Side-chain replacements in an antibody Fv against a Hint domain-containing protein

The target came from a Hedgehog/Intein (Hint) domain-containing protein of Alphaproteobacteria.

Target sequence: MINSKTAIELQGIAALGGSLEVDGSRYTALELQGIAALLWPNAYLKVHNSASKTAMEMQDIASIKPGQVVFA

Starting Fv, numbered sequentially along each chain: VH: QVQLVQSGAEVKKPGSSVKVSCKASGYTFSDYNMHWVRQAPGQGLEWIGVIFVKFDGTAYNQKFKGRATITADKSTSTAYMELSSLRSEDTAVYYCARTQKPNDLDSALFAVWGQGTLVTVSS VL: QIQLTQSPSSLSASVGDRVTITCSASSSVDDMYWYQQKPGKAPKAWIYKTSNLQSGVPSRFSGSGSGTDYTLTISSLQPEDFATYYCQQGYLLPLTFGGGTKVEIK

Co-folded model of the target and the binder:
């Protein structure tokens, strides 16, 4: 899982069609929303260590690209 | 010597489209991302989107998604921005801008700007 | 998206005055970028990564800040400094600019 890239670097990767597995404890909910917004239709964002996020934060992130965000 | 030279001013009717060109010289075109920014008369700056020239990938401000199309032609070192379904509030100067560092959103500084293209939308 | 609020939107000042422009972000960002724009011209890169002056920018300019609050300061205003100044964040897409601060001659 990714834990050392900046949020804007991850946005660039998502914008180019990359799927990402990230350490959710290292990224804010706003950052994860920004990344999810750039996912291509067949790409996904997997958020590890999702206990670091509240249920409300997880709902906000998941709603950006329904069916393309995985919490673990 | 890095230079971005844009196409000339345009006058358009509501509902039409405009395509602005930005010809780059003095550097390796595909090594840098190209951004588009607009400025309505007397107003501030608004980011439209970016093309990752090396990869032909794009990202858009959601405000313009569905209306803006950013492309690049590597053989002519020219980037393009097309805006469709024009409205009077699309009247602005449109700029292309290159980042300071190659292929890196992490350096968000727009170090090189085109001269601007005035697009006027009126009936 | 991250909204940037510049203050003041305009100001009138005399040559030699100290001028401070603020930029407040709606959420924390990593750095702030500043541009100078004169009428009829494209913006010029002015300050990058909060406090670093672009080549050719006079030392009377400085930048500072962190988190949500950033400033551009001109220690002794000169005639060539009358322009509009914009802040910009590069932390998250969409990239956003402040509304601008117009510095006018008194």
């Amino acid at each position: 899982m990714i834990n050392s890239k900046t949020a804007i670097e991850l946005q660039g990767i998502a914008a180019l069609g990359g799927s990402l597995e990230v350490d959710g404890s290292r990224y804010t909910a706003l950052e994860l929303q920004g990344i999810a917004a750039l996912l291509w239709p067949n790409a996904y964002l997997k958020v590890h260590n999702s206990a670091s996020k509240t249920a409300m934060e997880m709902q906000d992130i998941a709603s950006i690209k329904p069916g393309q965000v995985v919490f673990a | 010597q890095v230079q971005l030279v844009q196409s000339g001013a345009e006058v358009k009717k509501p509902g039409s489209s405009v395509k602005v060109s930005c010809k780059a010289s003095g550097y390796t075109f595909s090594d840098y991302n190209m951004h588009w920014v607009r400025q309505a008369p007397g107003q501030g700056l608004e980011w439209i989107g970016v093309i990752f020239v090396k990869f032909d990938g794009t990202a858009y401000n959601q405000k313009f998604k569905g209306r803006a199309t950013i492309t690049a032609d590597k053989s002519t070192s020219t980037a393009y921005m097309e805006l469709s379904s024009l409205r009077s509030e699309d009247t602005a100067v449109y700029y292309c801008a290159r980042t300071q560092k190659p292929n890196d959103l992490d350096s968000a500084l727009f170090a090189v700007w085109g001269q601007g293209t005035l697009v006027t939308v009126s009936s | 998206q991250i909204q940037l609020t510049q203050s003041p939107s305009s100001l009138s000042a005399s040559v030699g005055d100290r001028v401070t422009i603020t930029c407040s972000a709606s959420s924390s960002v990593d750095d702030m970028y500043w541009y100078q724009q004169k009428p009829g011209k494209a913006p010029k890169a002015w300050i990058y990564k909060t406090s670093n002056l672009q080549s050719g920018v006079p030392s009377r300019f400085s930048g500072s800040g962190s988190g949500t609050d950033y400033t551009l300061t001109i220690s002794s205003l000169q005639p060539e400094d009358f322009a509009t100044y914009y802040c910009q964040q590069g932390y998250l897409l969409p990239l956003t600019f402040g509304g601008g601060t117009k510095v006018e001659i008194k």

Every structure and outcome here reflects a computed view of the interface, not a laboratory measurement.

The first mutant carried VH Leu105Phe in CDR-H3. The leucine had no assignable contacts, because the starting Fv could not be placed reliably on the target. Predicted binding was weaker than that of the start, which remained the parent sequence. The mutant could not be placed either, so no contact explained the loss.

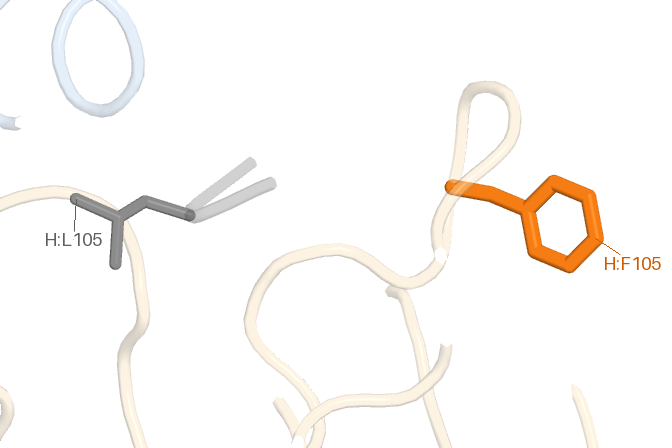
VH Leu105Phe is overlaid on the mutant's pose, old side chain gray and new orange, with no target residue (blue in other close-ups) near enough to draw. Throughout, dashed lines are the polar contacts of just the one model drawn; only those that persist from model to model count as bonds in the text.

VL Tyr91Asn exchanged a CDR-L3 ring, also without known contacts, for a small amide. This replacement greatly improved predicted affinity and entered the parent sequence. The Fv now took a definite position, with VL Asn91 making a backbone hydrogen bond to target Gln11 and a hydrogen bond to target Glu31. A compact polar group probably fitted beside these polar helix residues better than a bulky ring.

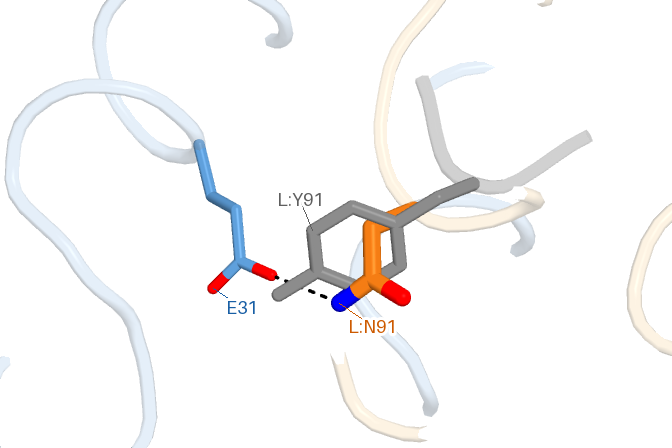
VL Tyr91Asn is shown with target Glu31.

The next mutant combined VH Phe55Val, at a CDR-H2 ring resting on target Leu16, with VL Asn91Ile, at the residue bonded to target Gln11 and Glu31. It was predicted to bind far less tightly than the parent sequence, and no dependable complex emerged. Valine has less reach than phenylalanine, and an isoleucine side chain cannot form hydrogen bonds, so either change could have been responsible.

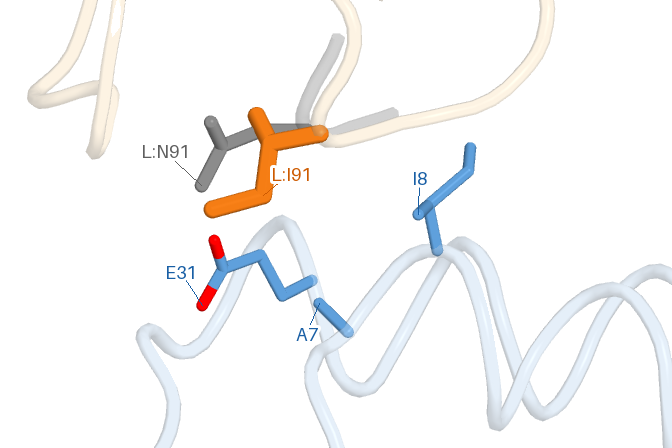
VL Asn91Ile is overlaid on the parent pose beside target Ala7, Ile8 and Glu31.

VL Asn91Tyr was paired with VL Leu93Asn. Both original residues made backbone hydrogen bonds to target Gln11, and the leucine also lay against target Ile8 and Gln11. With this pair included, the Fv was expected to fall far short of the parent sequence. Its placement became uncertain, perhaps because the bulky ring returned while target Ile8 lost a nonpolar partner.

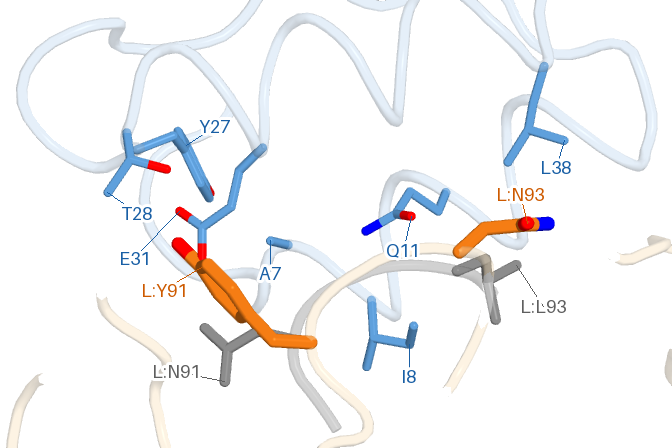
VL Asn91Tyr and Leu93Asn are overlaid on the parent pose near target Ile8, Gln11 and Glu31.

VL Asn91Tyr was also tried with VH Gly57Ala, which added a methyl group where glycine grazed target Leu16. Computed binding was much weaker than that of the parent sequence, with no reliable contacts. This agreed with the earlier results for tyrosine at VL position 91, although the alanine's share was unknown.

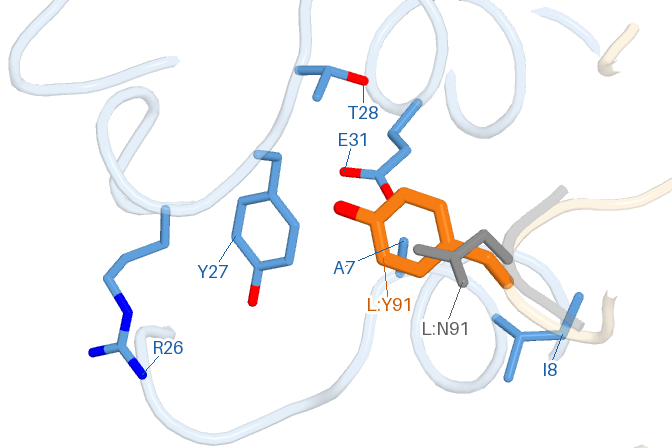
VL Asn91Tyr is overlaid on the parent pose near target Ala7, Ile8, Tyr27 and Glu31.

VL Leu92Tyr and Leu93Ile altered adjacent CDR-L3 leucines, the first touching target Leu30 and the second target Ile8 and Gln11. Together they severely compromised predicted affinity and left the Fv without a settled position. Both new side chains offered nonpolar surface, suggesting that shape mattered here as well as hydrophobicity.

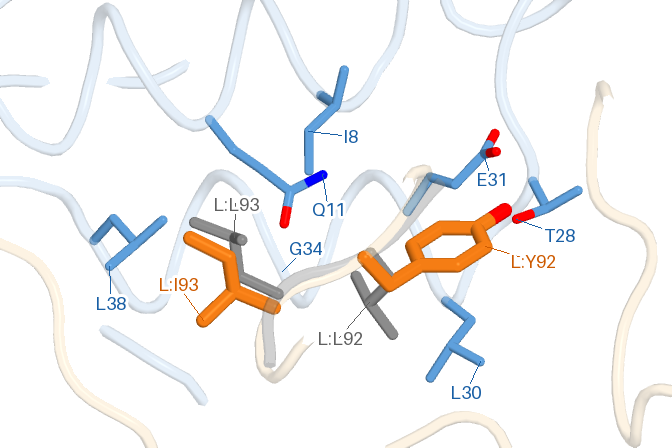
VL Leu92Tyr and Leu93Ile are overlaid on the parent pose near target Ile8, Gln11, Leu30 and Glu31.

VH Phe55Tyr added a hydroxyl to the ring on target Leu16, while VH Ser107Asp put a charge at a CDR-H3 position with no persistent target contact. This mutant was predicted to bind more tightly and became the parent sequence. VH Tyr55 still met target Leu16, and VH Asp107 found no steady partner. Elsewhere, VH Asp106 gained a hydrogen bond to target Thr6 and VL Leu92 gained packing against target Gln11 and Glu31, while VL Asn91 lost its hydrogen bonds to the target. The benefit may have come from this resettling, but could not be assigned to either replacement.

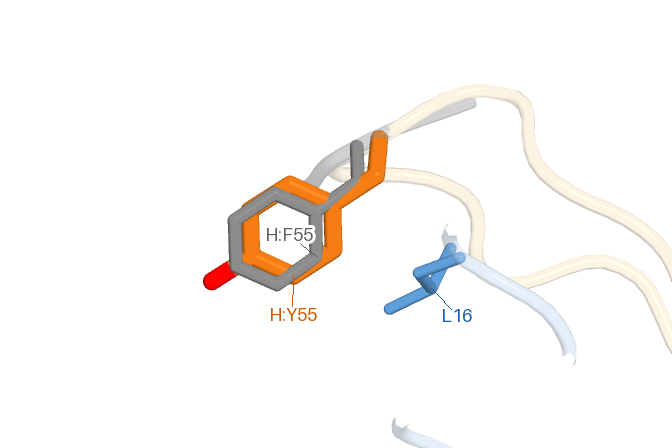
VH Phe55Tyr is shown with target Leu16.

VH Phe52Tyr added a hydroxyl to the CDR-H2 ring covering target Gly12, Ala15 and Leu16. With it, the Fv was expected to track the parent sequence closely, and the change was not kept. The tyrosine retained target Gly12 and Leu16 but lost Ala15. VH Ala59 settled against target Leu38, and VH Leu105 moved from target Ile8 to Glu9 and Gly12. These gains and losses apparently balanced.

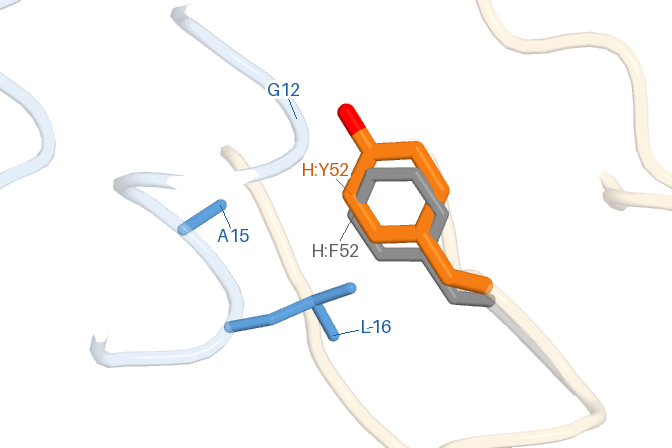
VH Phe52Tyr is shown with target Gly12, Ala15 and Leu16.

VH Ala59Trp and Asp106Tyr introduced two large rings. The alanine had brushed target Ala15 and Leu38, while the aspartate had bonded to target Thr6 and lain against the similarly charged Glu9. Modelled binding was far weaker than that of the parent sequence, and no clear arrangement emerged. Crowding or loss of the hydrogen bond may have outweighed any relief of repulsion.

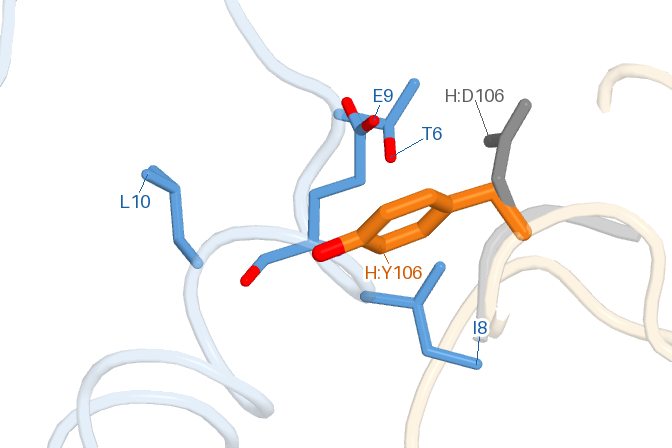
VH Asp106Tyr is overlaid on the parent pose beside target Thr6, Ile8, Glu9 and Leu10.

VH Phe52Ile and Tyr55Val put branched aliphatic groups in place of the rings that together covered target Gly12, Ala15 and Leu16. The pair sharply reduced predicted affinity, and the complex was no longer well defined. Glycine and alanine leave a shallow patch on a helix, which broad rings probably covered better.

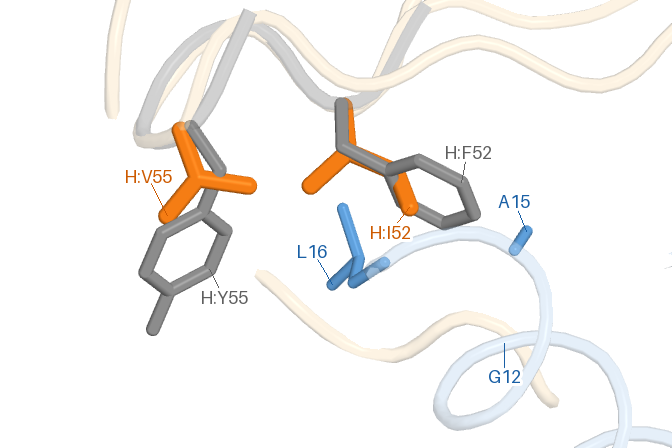
VH Phe52Ile and Tyr55Val are overlaid on the parent pose beside target Gly12, Ala15 and Leu16.

VH Ala59Met and Leu105Met replaced the alanine skimming target Ala15 and Leu38 and the leucine on target Ile8. The mutant was computed to bind much less tightly than the parent sequence. It sat differently, with VH Met59 against target Gln33, Ala37 and Ile64, and VH Met105 against target Leu30 and Glu31. One or both longer side chains may have fitted the original arrangement poorly.

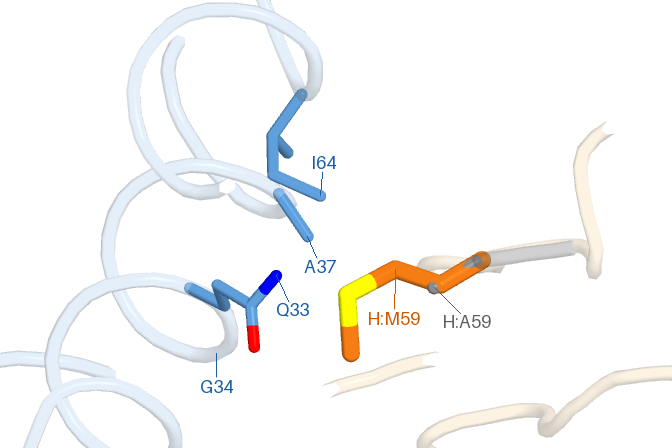
VH Ala59Met is overlaid on the mutant's pose beside target Gln33, Gly34, Ala37 and Ile64.

VH Asp106Ser shortened the residue contacting target Thr6 and Glu9, and VL Leu92Ile reshaped the one touching target Gln11, Leu30 and Glu31. With both present, the Fv was expected to underperform the parent sequence by a wide margin. Serine still touched target Glu9 without the charge conflict, but lost the hydrogen bond to Thr6. Isoleucine kept target Leu30 and Glu31 but lost Gln11. Either loss could have mattered.

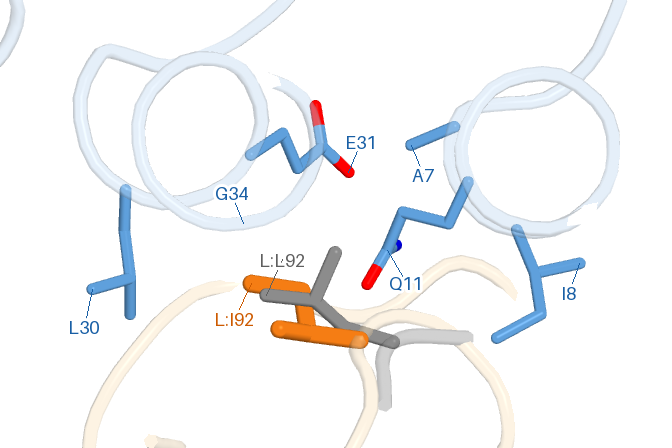
VL Leu92Ile is shown among target residues including Gln11, Leu30 and Glu31.

VH Phe52Ser removed the ring over target Gly12, Ala15 and Leu16, and VH Asp104Tyr removed a negative charge near target Glu9. Predicted binding was far weaker than that of the parent sequence, and no position could be trusted. Serine probably left the nonpolar patch uncovered, though the new tyrosine may also have interfered.

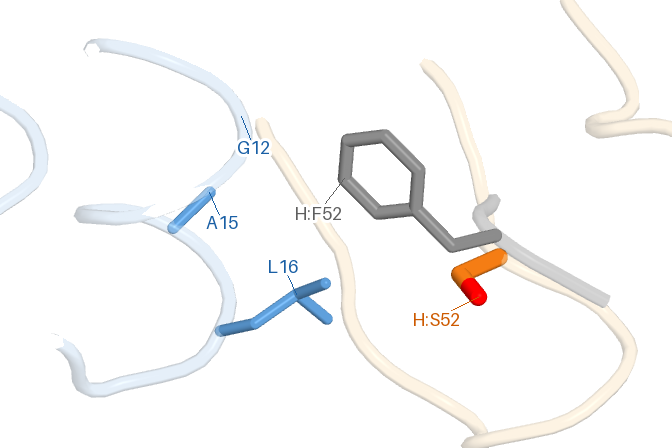
VH Phe52Ser is overlaid on the parent pose beside target Gly12, Ala15 and Leu16.

VH Asp104Ser removed the same charge, accompanied by VL Leu92Ile at the contact with target Gln11, Leu30 and Glu31. These replacements lowered computed affinity. Serine only grazed target Glu9, and isoleucine again lost target Gln11. VL Asn91 regained its hydrogen bonds, but VL Asp30 approached the like charge of target Glu31. The repeated loss of packing suggested a preference for leucine at VL position 92, although that replacement was never tested alone.

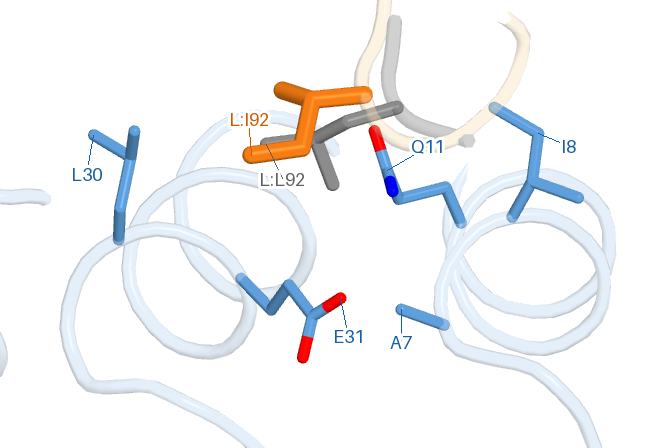
VL Leu92Ile is shown with target Ala7, Ile8, Gln11, Leu30 and Glu31.

VH Phe29Leu, at a CDR-H1 position without lasting target contact, was combined with VH Phe52Tyr over target Gly12, Ala15 and Leu16. The mutant was predicted to bind more tightly and became the parent sequence. Packing shifted as it had with VH Phe52Tyr alone, and VH Asp104 no longer lay near target Glu9. Since the tyrosine alone had been neutral, VH Leu29 appeared to contribute, by itself or with the tyrosine. It made no steady target contact, so its effect was presumably indirect.

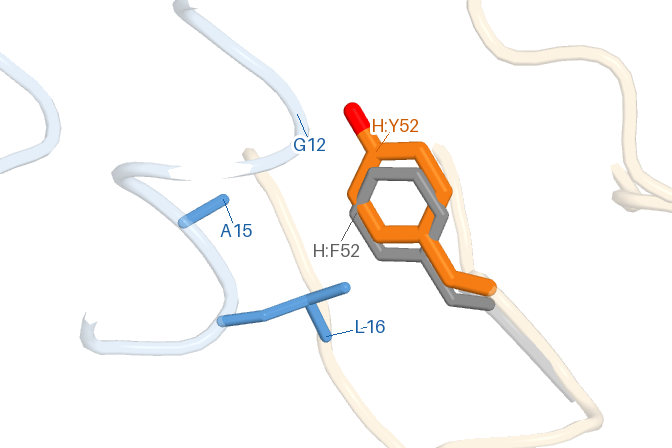
VH Phe52Tyr is shown beside target Gly12, Ala15 and Leu16.

VL Asp30Glu lengthened a CDR-L1 acid that had no regular target partner. With this replacement, expected binding stayed close to that of the parent sequence, which was retained. The glutamate likewise found no partner. VL Asn91 regained its hydrogen bond to target Glu31 while VH Asp104 returned toward target Glu9, possibly with offsetting effects.

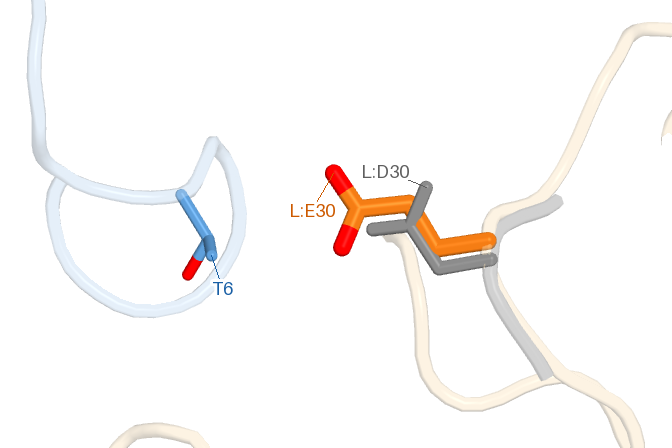
VL Asp30Glu is shown with target Thr6.

VH Leu105Ile changed the residue against target Glu9 and Gly12, and VL Leu93Pro the one against target Ile8 and Gln11. Modelled binding was much weaker than that of the parent sequence, and the Fv's position was unresolved. Proline restricts the backbone and lacks an amide hydrogen, so it may have broken the backbone bond to target Gln11. The isoleucine could also have disturbed packing.

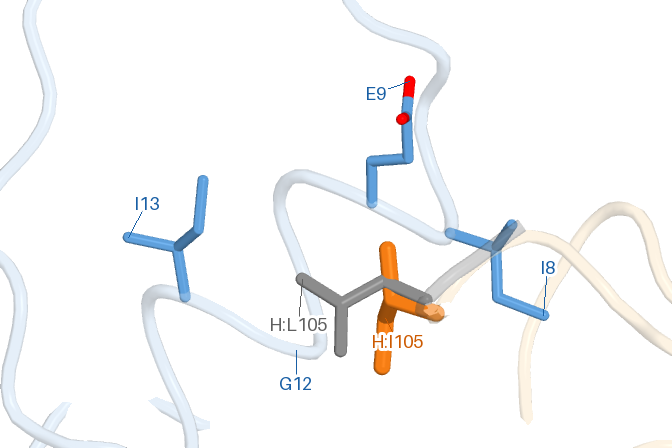
VH Leu105Ile is overlaid on the parent pose beside target Ile8, Glu9, Gly12 and Ile13.

The best design overall carried VH Phe29Leu, Phe52Tyr, Phe55Tyr and Ser107Asp with VL Tyr91Asn. It had a confidently modelled interface and was predicted to bind far better than the start.

Final sequence: VH: QVQLVQSGAEVKKPGSSVKVSCKASGYTLSDYNMHWVRQAPGQGLEWIGVIYVKYDGTAYNQKFKGRATITADKSTSTAYMELSSLRSEDTAVYYCARTQKPNDLDDALFAVWGQGTLVTVSS VL: QIQLTQSPSSLSASVGDRVTITCSASSSVDDMYWYQQKPGKAPKAWIYKTSNLQSGVPSRFSGSGSGTDYTLTISSLQPEDFATYYCQQGNLLPLTFGGGTKVEIK

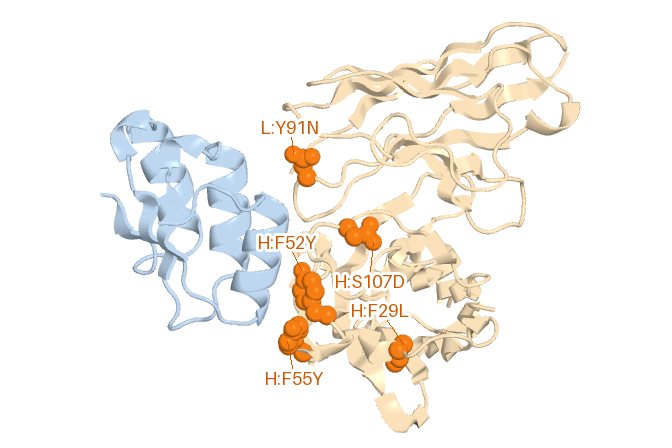
The final complex is shown with the target pale blue, the Fv pale orange and side chains differing from the start as orange spheres.

The predictions favored aromatic rings at VH positions 52 and 55 over target Gly12 and Leu16, with a small VH Ala59 against target Leu38. In CDR-H3, they favored VH Leu105 against target Glu9 and Gly12, and VH Asp106 bonded to target Thr6. In CDR-L3, they favored a small polar asparagine at VL position 91, VL Leu92 against target Gln11, Leu30 and Glu31, and VL Leu93 against target Ile8 with a backbone bond to Gln11. Like charges were tolerated between VH Asp106 and target Glu9, and between VH Lys65 and target Lys65.

The clearest things to avoid, each tested singly, were tyrosine at VL position 91 and phenylalanine at VH position 105. Paired replacements also argued, less directly, against removing the CDR-H2 rings, enlarging VH Ala59, replacing VH Asp106 or reshaping the interface leucines, even to isoleucine.